Client: The target is COGs COG2929, from an Anaerolineales bacterium.

Target sequence: MNEIYHYQGINFEWDAEKDYHNQKKHGVQFRSACDLFFDPFLMTDEDWFVEGERRHHVIGITKNWQIMFVAFVWRGETIRLISARIATNIERKRYERG

Starting antibody Fv, numbered sequentially along each chain: VH: QVQLQESGPGLVAPSQSLSITCTVSGFSLTVFSVNWVRQPPGKGLEWLGMIWEDGTIYYNSALKSRLSISKDNSKSQVFLKMNSLHTDDTARYYCARLDESELDYWGQGTTVTVSS VL: DIVLTQSPASLSASVGETVTITCRASGNIGTNLAWYQQKQGKSPQLLVYYADNLADGVPSRFSGSGSGTQYSLKINSLQPDDFGSYYCQHMDARRITFGGGTKLEIK

Predicted structure:
């Protein structure tokens, strides 16, 4: 069950069951994490390589001044969200220093 | 409710192979990765391998020549095969669901005894 | 490859005591560490993820802490049901690593 969300000229997508799970686990809906990708200070974290697919990890700030950690993959020019959560204290300090 | 259940042969002779089936319910194998873990009697946990939602597979490097993992998404089943068994392969074998970086649900495990 | 070293290998404590179990990583793993409880004859159960987040249904007397290379699991006010083995775990995209385990015996 893929959901598609067009936001500020970018296509985002995700599995609806994963979004529901992410909200129960982290209190974050994927839709609300999308504006992080427009943070000019978006910081990369260690990428994971799953064969055939590079999984990116980023730390950034939303319009509501929340610092978040997001995992995603590229699907062509579409961003597919895998997980999203509020950054840990360590991740926040790295972002704030960087 | 998320559940995983292992089904295996019980007793197997050395040099033979074992096959274990993990049947899952309450989640999709296209959304979550499944991992295999074993535990010899009285010992710790040993990771065997994983199958990601997209079908990518990684194995414990020490065992990779003897292991094969596969799945059938439509049947909600994950399969483990281990060849060339030794008595040291006697263990309880678990499958577990991976959520991000932790194994949040485990099967009850199935005991495999390798003995002549 | 990351190696996880748990200490102590075993310990005994009385009901009502507070205990701490440690896990040390051979390299910086940030907060990517989980803890599991395994009661005798049972499957492991997730206690803590991301170093300090309690899994659903885990009593608040359990707590995780640490970052970088040093991590702890603390159990306040031990109950009889807490005895068993405890494991730490790290993951990257290609492998899962477990600590050697800590056996907790309650007097």
């Amino acid at each position: 069950m893929n959901e598609i969300y067009h936001y500020q000229g970018i296509n985002f997508e995700w599995d609806a069951e994963k979004d529901y799970h992410n909200q129960k686990k982290h209190g974050v809906q994927f839709r609300s994490a999308c504006d992080l990708f427009f943070d000019p200070f978006l910081m990369t974290d260690e990428d994971w390589f799953v064969e055939g697919e590079r999984r990116h990890h980023v730390i950034g700030i939303t319009k509501n001044w929340q610092i978040m950690f997001v995992a995603f993959v590229w699907r062509g020019e579409t961003i597919r969200l895998i997980s999203a959560r509020i950054a840990t204290n360590i991740e926040r300090k790295r972002y704030e220093r960087g | 409710q998320v559940q995983l259940q292992e089904s295996g042969p019980g007793l197997v002779a050395p040099s033979q192979s074992l096959s274990i089936t993990c049947t899952v319910s309450g989640f999709s194998l296209t959304v979550f990765s499944v991992n295999w873990v074993r535990q010899p009697p009285g010992k710790g946990l040993e990771w065997l391998g994983m199958i990601w939602e997209d079908g990518t597979i990684y194995y414990n490097s020490a065992l990779k020549s003897r292991l094969s993992i596969s799945k059938d998404n439509s049947k909600s089943q994950v399969f483990l095969k281990m060849n060339s068994l030794h008595t040291d392969d006697t263990a309880r074998y678990y499958c577990a669901r991976l959520d991000e970086s932790e194994l949040d649900y485990w099967g009850q495990g199935t005991t495999v005894t390798v003995s002549s | 490859d990351i190696v996880l070293t748990q200490s102590p290998a075993s310990l005994s404590a009385s009901v009502g005591e507070t205990v701490t179990i440690t896990c040390r990583a051979s390299g910086n793993i940030g907060t990517n560490l989980a803890w599991y409880q395994q009661k005798q004859g049972k499957s492991p159960q997730l206690l803590v993820y991301y170093a300090d987040n309690l899994a659903d249904g885990v009593p608040s007397r359990f707590s995780g802490s640490g970052s970088g290379t040093q991590y702890s699991l603390k159990i306040n006010s031990l109950q009889p049901d807490d005895f068993g083995s405890y494991y730490c775990q790290h993951m990257d995209a290609r492998r899962i690593t477990f600590g050697g385990g800590t056996k907790l015996e309650i007097k």

Consultant: Every structure and binding outcome here is a prediction from modeled complexes, not a measurement.

Client: The first mutant pairs heavy-chain (HC) D99→N with light-chain (LC) Y49→W. Both original residues touch target K25, D99 through a salt bridge, and D99 also hydrogen-bonds to target H21. Beneficial, detrimental or neutral?

Consultant: Detrimental, by prediction. LC W49 still rests against K25, but HC N99 keeps only a backbone hydrogen bond to it. Losing the charge pair may contribute.

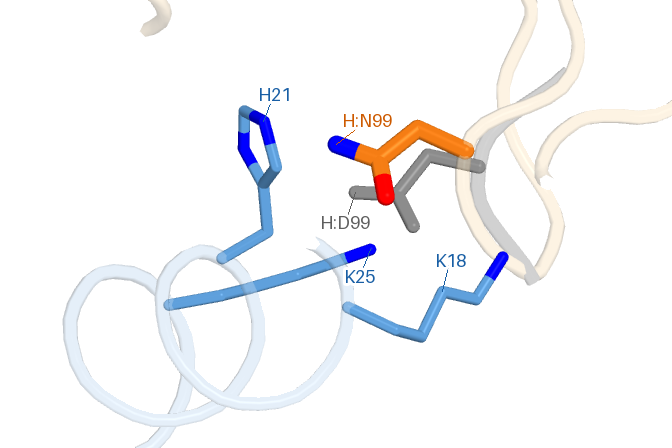
HC D99→N beside target K18, H21 and K25, with the old side chain gray, the new orange and the target blue. Here and below, any dashes link polar atoms that lie close in one sampled model; the text follows the consensus of the predictions, so the two can differ.

Client: HC E53 forms a salt bridge with target R55, and HC Y58 hydrogen-bonds to the target backbone at F49 and E51. How do E53→D and Y58→R alter the interaction?

Consultant: They leave the modeled interaction about the same, so the baseline stands. D53 hardly reaches R55, while R58 bonds to the backbone of target G52, perhaps compensating.

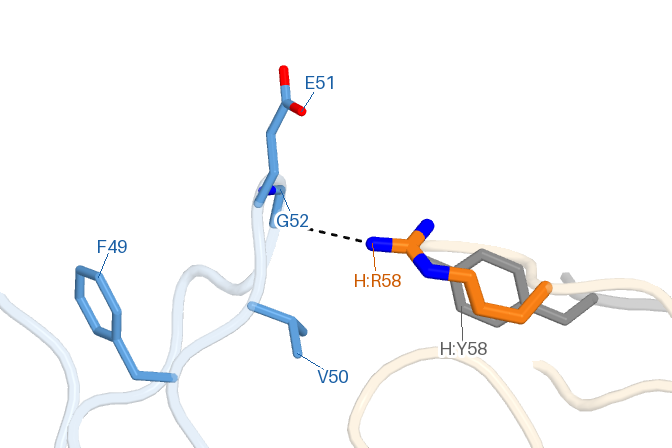
HC Y58→R with target F49, V50, E51 and G52.

Client: LC N53 has no steady contact, and LC A93 lies against target W48. Are N53→F and A93→G expected to increase affinity?

Consultant: Yes, an increase is expected, and this becomes the baseline. F53 packs against target T88, and the G93 backbone hydrogen-bonds to target E53. HC S101 also meets W48. Added nonpolar contact or a more flexible loop could be responsible.

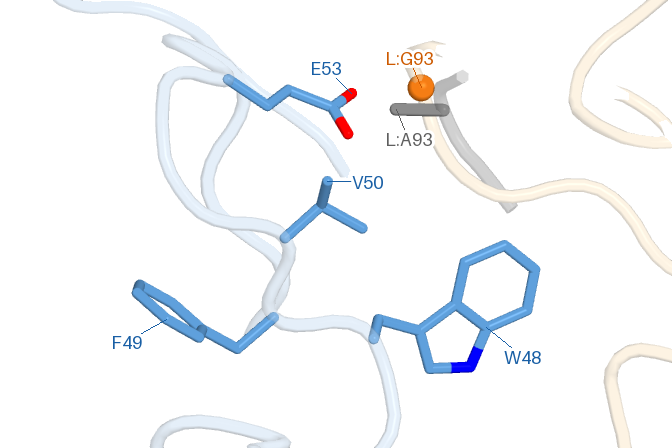
LC A93→G with target W48, F49, V50 and E53.

Client: HC W52 leans on target R55, which also pairs with HC E53. What label fits W52→L with E53→D?

Consultant: Neutral, in the model; neither is kept. L52 loses steady contact, but D53 holds the salt bridge, suggesting that the large ring is dispensable here.

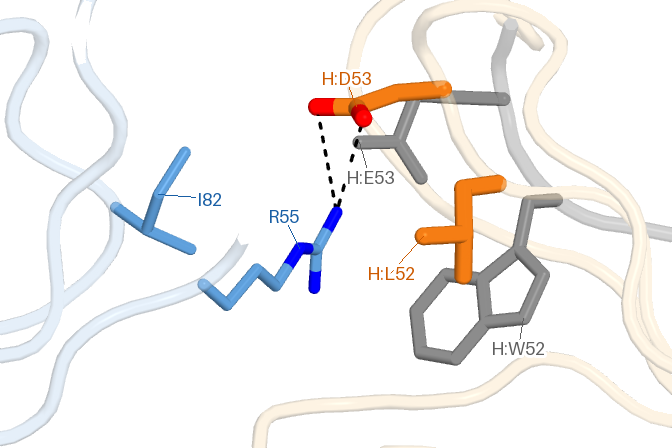
HC W52→L and E53→D with target R55 and I82.

Client: HC F27 grazes target E17, and HC E102 forms a salt bridge with target K25. What do F27→E and E102→P do?

Consultant: The predicted interaction is greatly diminished. No reliable complex emerges, so contacts cannot explain it. Proline removes a charge and constrains CDR-H3, while replacing F27 might unsettle CDR-H1.

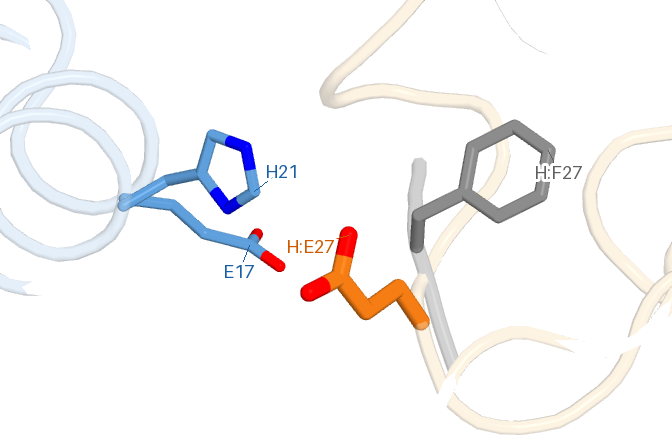
HC F27→E with target E17 and H21.

Client: HC F32 packs against target H21, and HC D54 just brushes target R54. Should F32→D with D54→G raise affinity?

Consultant: Yes, a rise is predicted, making this the baseline. The binder shifts: D32 forms a salt bridge with target K18, the G54 backbone bonds to target E51, and HC W52 settles against target V50 and E51. Removing an acid may ease the approach to that acidic loop.

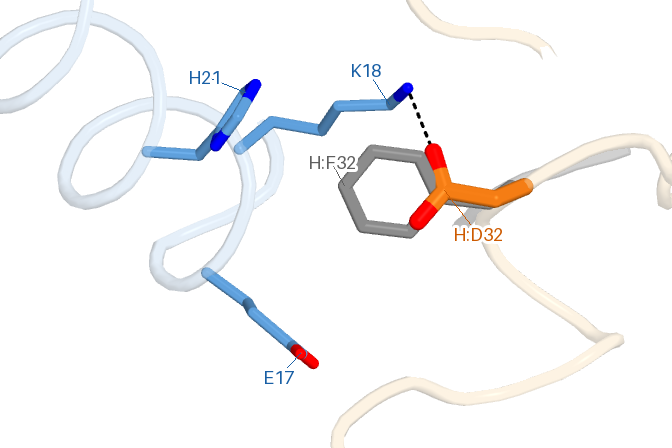
HC F32→D with target E17, K18 and H21.

Client: HC S101 sits against target W48, while HC D104 has no stable contact. How would you label S101→F with D104→T?

Consultant: Strongly detrimental, as computed. F101 reaches target W48 and F69, and T104 stays out of contact. HC Y58 loses its bond to target E51, so the added bulk may displace other contacts.

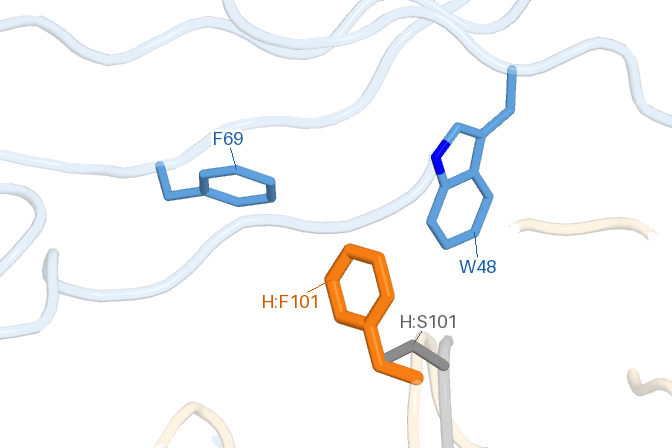
HC S101→F with target W48 and F69.

Client: LC Y49 rests on target K25, and LC M91 on target W48. How do Y49→H and M91→F affect the interaction?

Consultant: It is sharply diminished in the model. F91 still meets W48, but H49 scarcely touches K25, and HC D99 loses target H21. Tyrosine may fit best beside the lysine, though neither replacement for it appears alone.

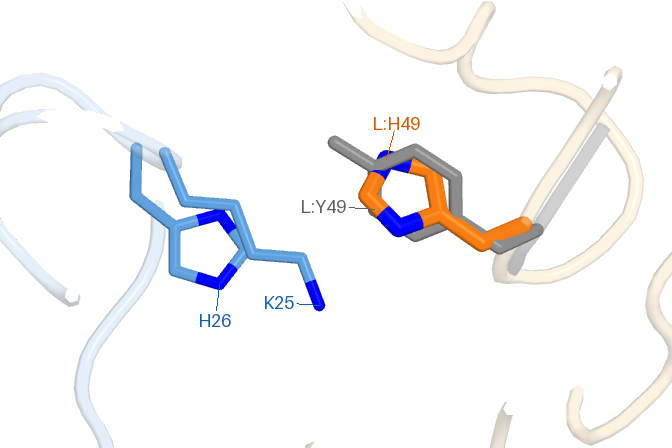
LC Y49→H with target K25 and H26.

Client: HC V31 packs against target K18 and bonds to it through its backbone, while HC D32 supplies a salt bridge. Is higher affinity expected from V31→L with the reversion D32→F?

Consultant: Yes, higher affinity is expected, and this is now the baseline. L31 keeps both contacts and adds target E17, while F32 returns to target H21. Nonpolar packing along this helix seems able to replace the salt bridge.

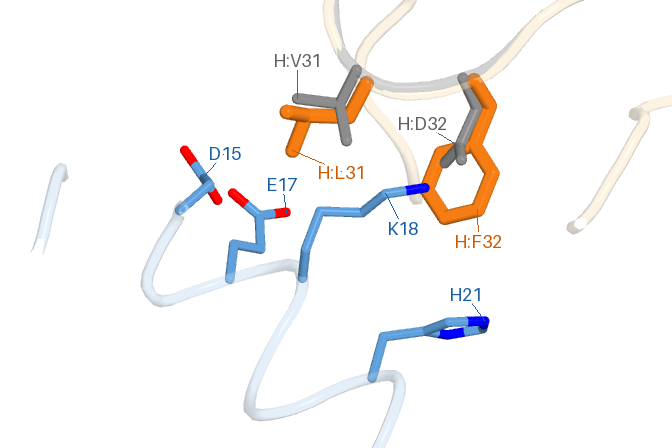
HC V31→L and D32→F with target D15, E17, K18 and H21.

Client: The HC G55 backbone hydrogen-bonds to target E51, and LC G93 skims target W48 and V50. Which label suits G55→P with G93→M?

Consultant: The prediction is strongly detrimental. M93 packs against target W48 and F49, but P55 loses its bond to E51, as does HC Y58. Proline has no backbone NH to donate, and methionine may crowd the strand.

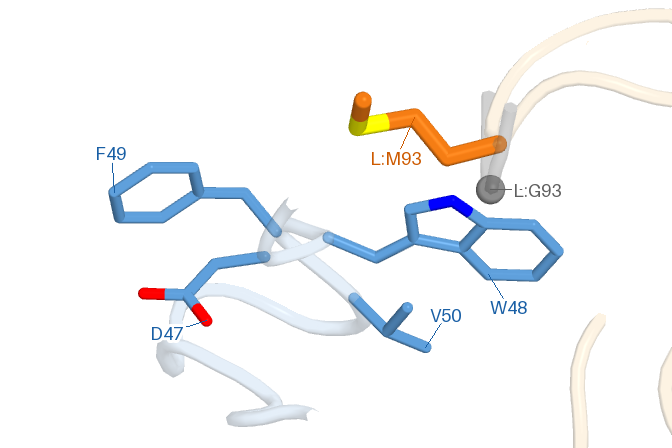
LC G93→M with target D47, W48, F49 and V50.

Client: HC R97 lightly touches target H21. HC E100 pairs with target K25, hydrogen-bonds to H26 and packs against S83. What follows from R97→S with E100→D?

Consultant: The computed interaction is much diminished. S97 has no lasting contact, D100 makes only glancing ones, and HC D99 loses H21. Aspartate may be too short to bridge K25 and H26.

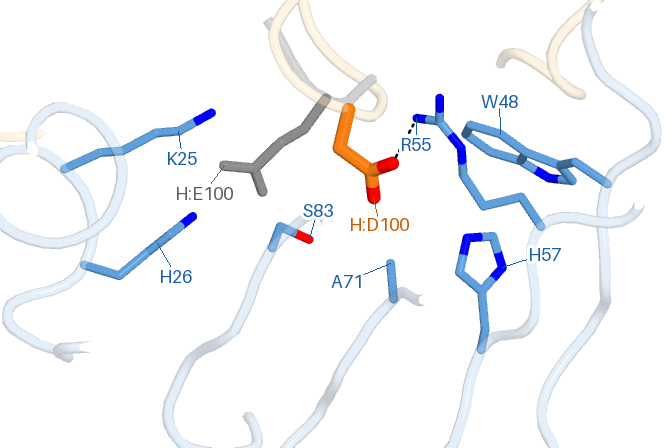
HC E100→D with target K25, H26, W48, R55, H57, A71 and S83.

Client: LC Y50 lies against target R85, and LC R94 packs on target F49 and bonds to its backbone. Should Y50→L with R94→L increase affinity?

Consultant: No; a decrease is expected. L50 still touches R85, but L94 nearly loses F49. Leucine's side chain cannot hydrogen-bond, which may account for part of the drop.

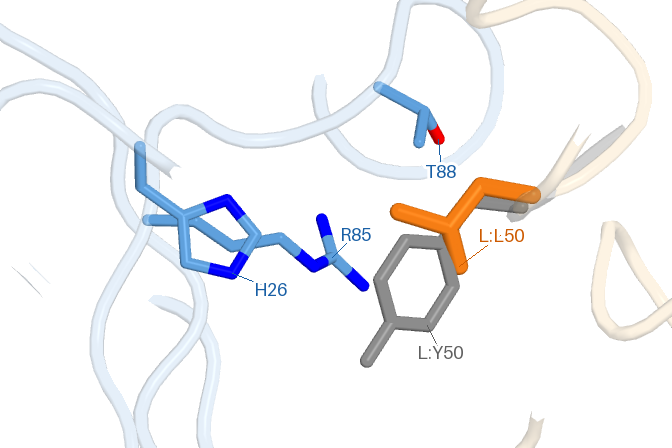
LC Y50→L with target H26, R85 and T88.

Client: HC R97 grazes target H21, while HC D99 engages both H21 and K25. What label does R97→S earn alongside D99→E?

Consultant: Strongly detrimental, by prediction. S97 is out of contact, E99 only brushes the helix, and HC E100 loses its salt bridge to K25. Keeping the charge seems insufficient. However, both R97→S mutants fare badly, so the arginine may itself support the loop.

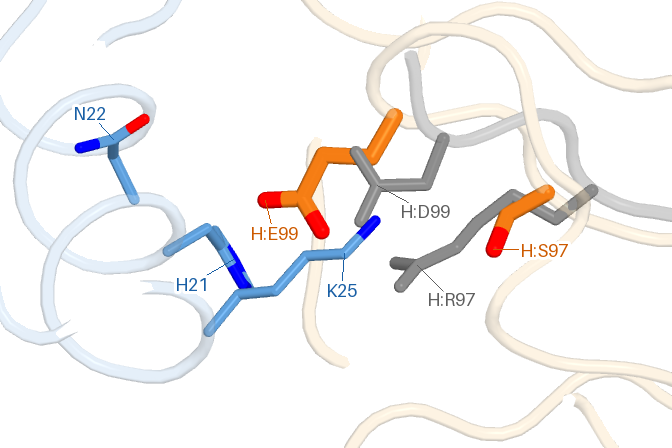
HC D99→E and R97→S with target H21, N22 and K25.

Client: HC S101 contacts target W48, and HC E102 pairs with target K25. How do S101→A and E102→Q change the interaction?

Consultant: They leave the predicted interaction essentially unaltered, and the baseline stays. A101 still meets W48, and Q102 hydrogen-bonds to K25. With HC D99 and E100 already pairing with that lysine, a third charge seems optional.

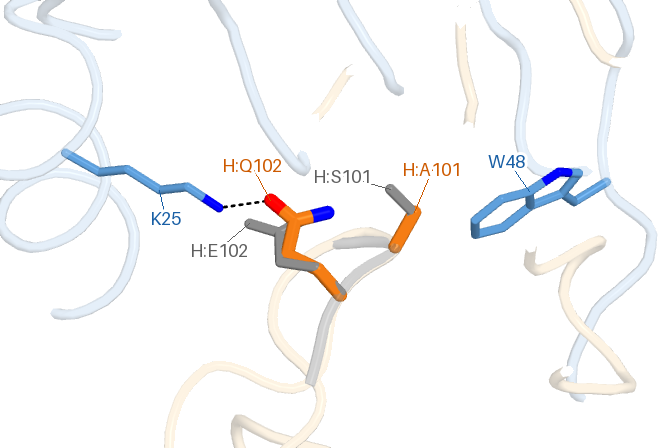
HC S101→A and E102→Q with target K25 and W48.

Client: With HC E102 on target K25 and LC Y50 on target R85, are HC E102→W and LC Y50→W expected to raise affinity?

Consultant: No; a large decrease is expected. LC W50 adds target F69, but HC W102 hardly touches K25, and HC S101 loses target W48. The two large rings may disturb the seating of CDR-H3.

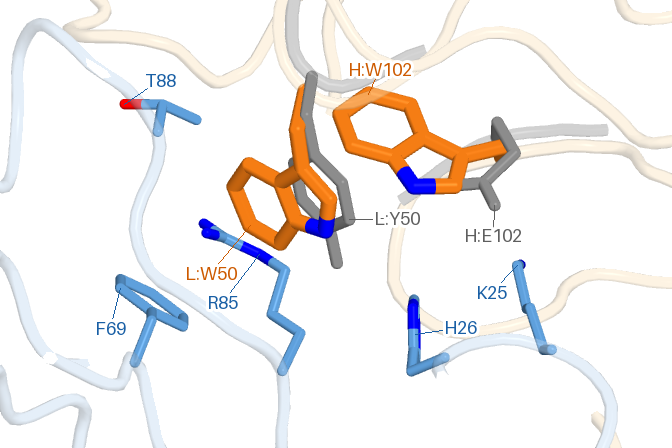
LC Y50→W and HC E102→W with target K25, H26, F69, R85 and T88.

Client: Which design comes out best?

Consultant: The one carrying HC V31→L and D54→G with LC N53→F and A93→G. Its modeled interface is confident, and it is predicted to bind far better than the start.

Final sequence: VH: QVQLQESGPGLVAPSQSLSITCTVSGFSLTLFSVNWVRQPPGKGLEWLGMIWEGGTIYYNSALKSRLSISKDNSKSQVFLKMNSLHTDDTARYYCARLDESELDYWGQGTTVTVSS VL: DIVLTQSPASLSASVGETVTITCRASGNIGTNLAWYQQKQGKSPQLLVYYADFLADGVPSRFSGSGSGTQYSLKINSLQPDDFGSYYCQHMDGRRITFGGGTKLEIK

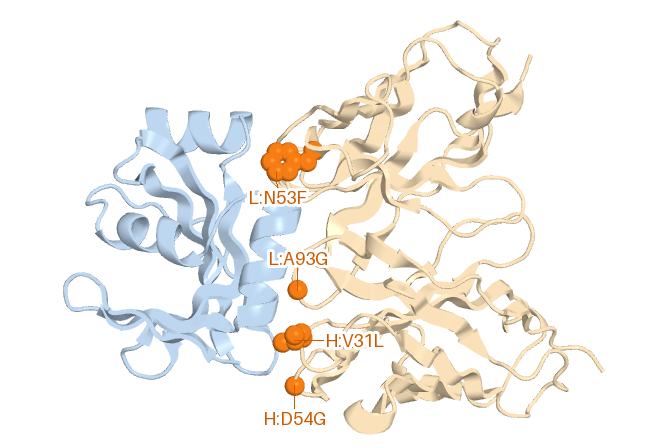
The final complex, with the target pale blue, the binder pale orange and side chains that differ from the start as orange spheres.

Client: What does this target want from a binder?

Consultant: The substitutions come in pairs, so individual roles are inferred. Around target H21, K25 and H26, the predictions favor aspartate at HC 99, glutamate at HC 100, glutamate or glutamine at HC 102 and tyrosine at LC 49, with HC R97 retained.

They favor nonpolar packing from HC L31 and F32 on the E17 to H21 helix, and from LC F53 on target T88. HC G54 and G55 offer backbone bonds to target E51. Near target W48, small residues suit HC 101 and LC 93, with methionine at LC 91. LC Y50 and R94 hold target R85 and F49.

They disfavor proline at HC 55 or 102, altered acid length at HC 99 or 100, and extra bulk around target W48 and F69, where new contacts repeatedly come with losses elsewhere.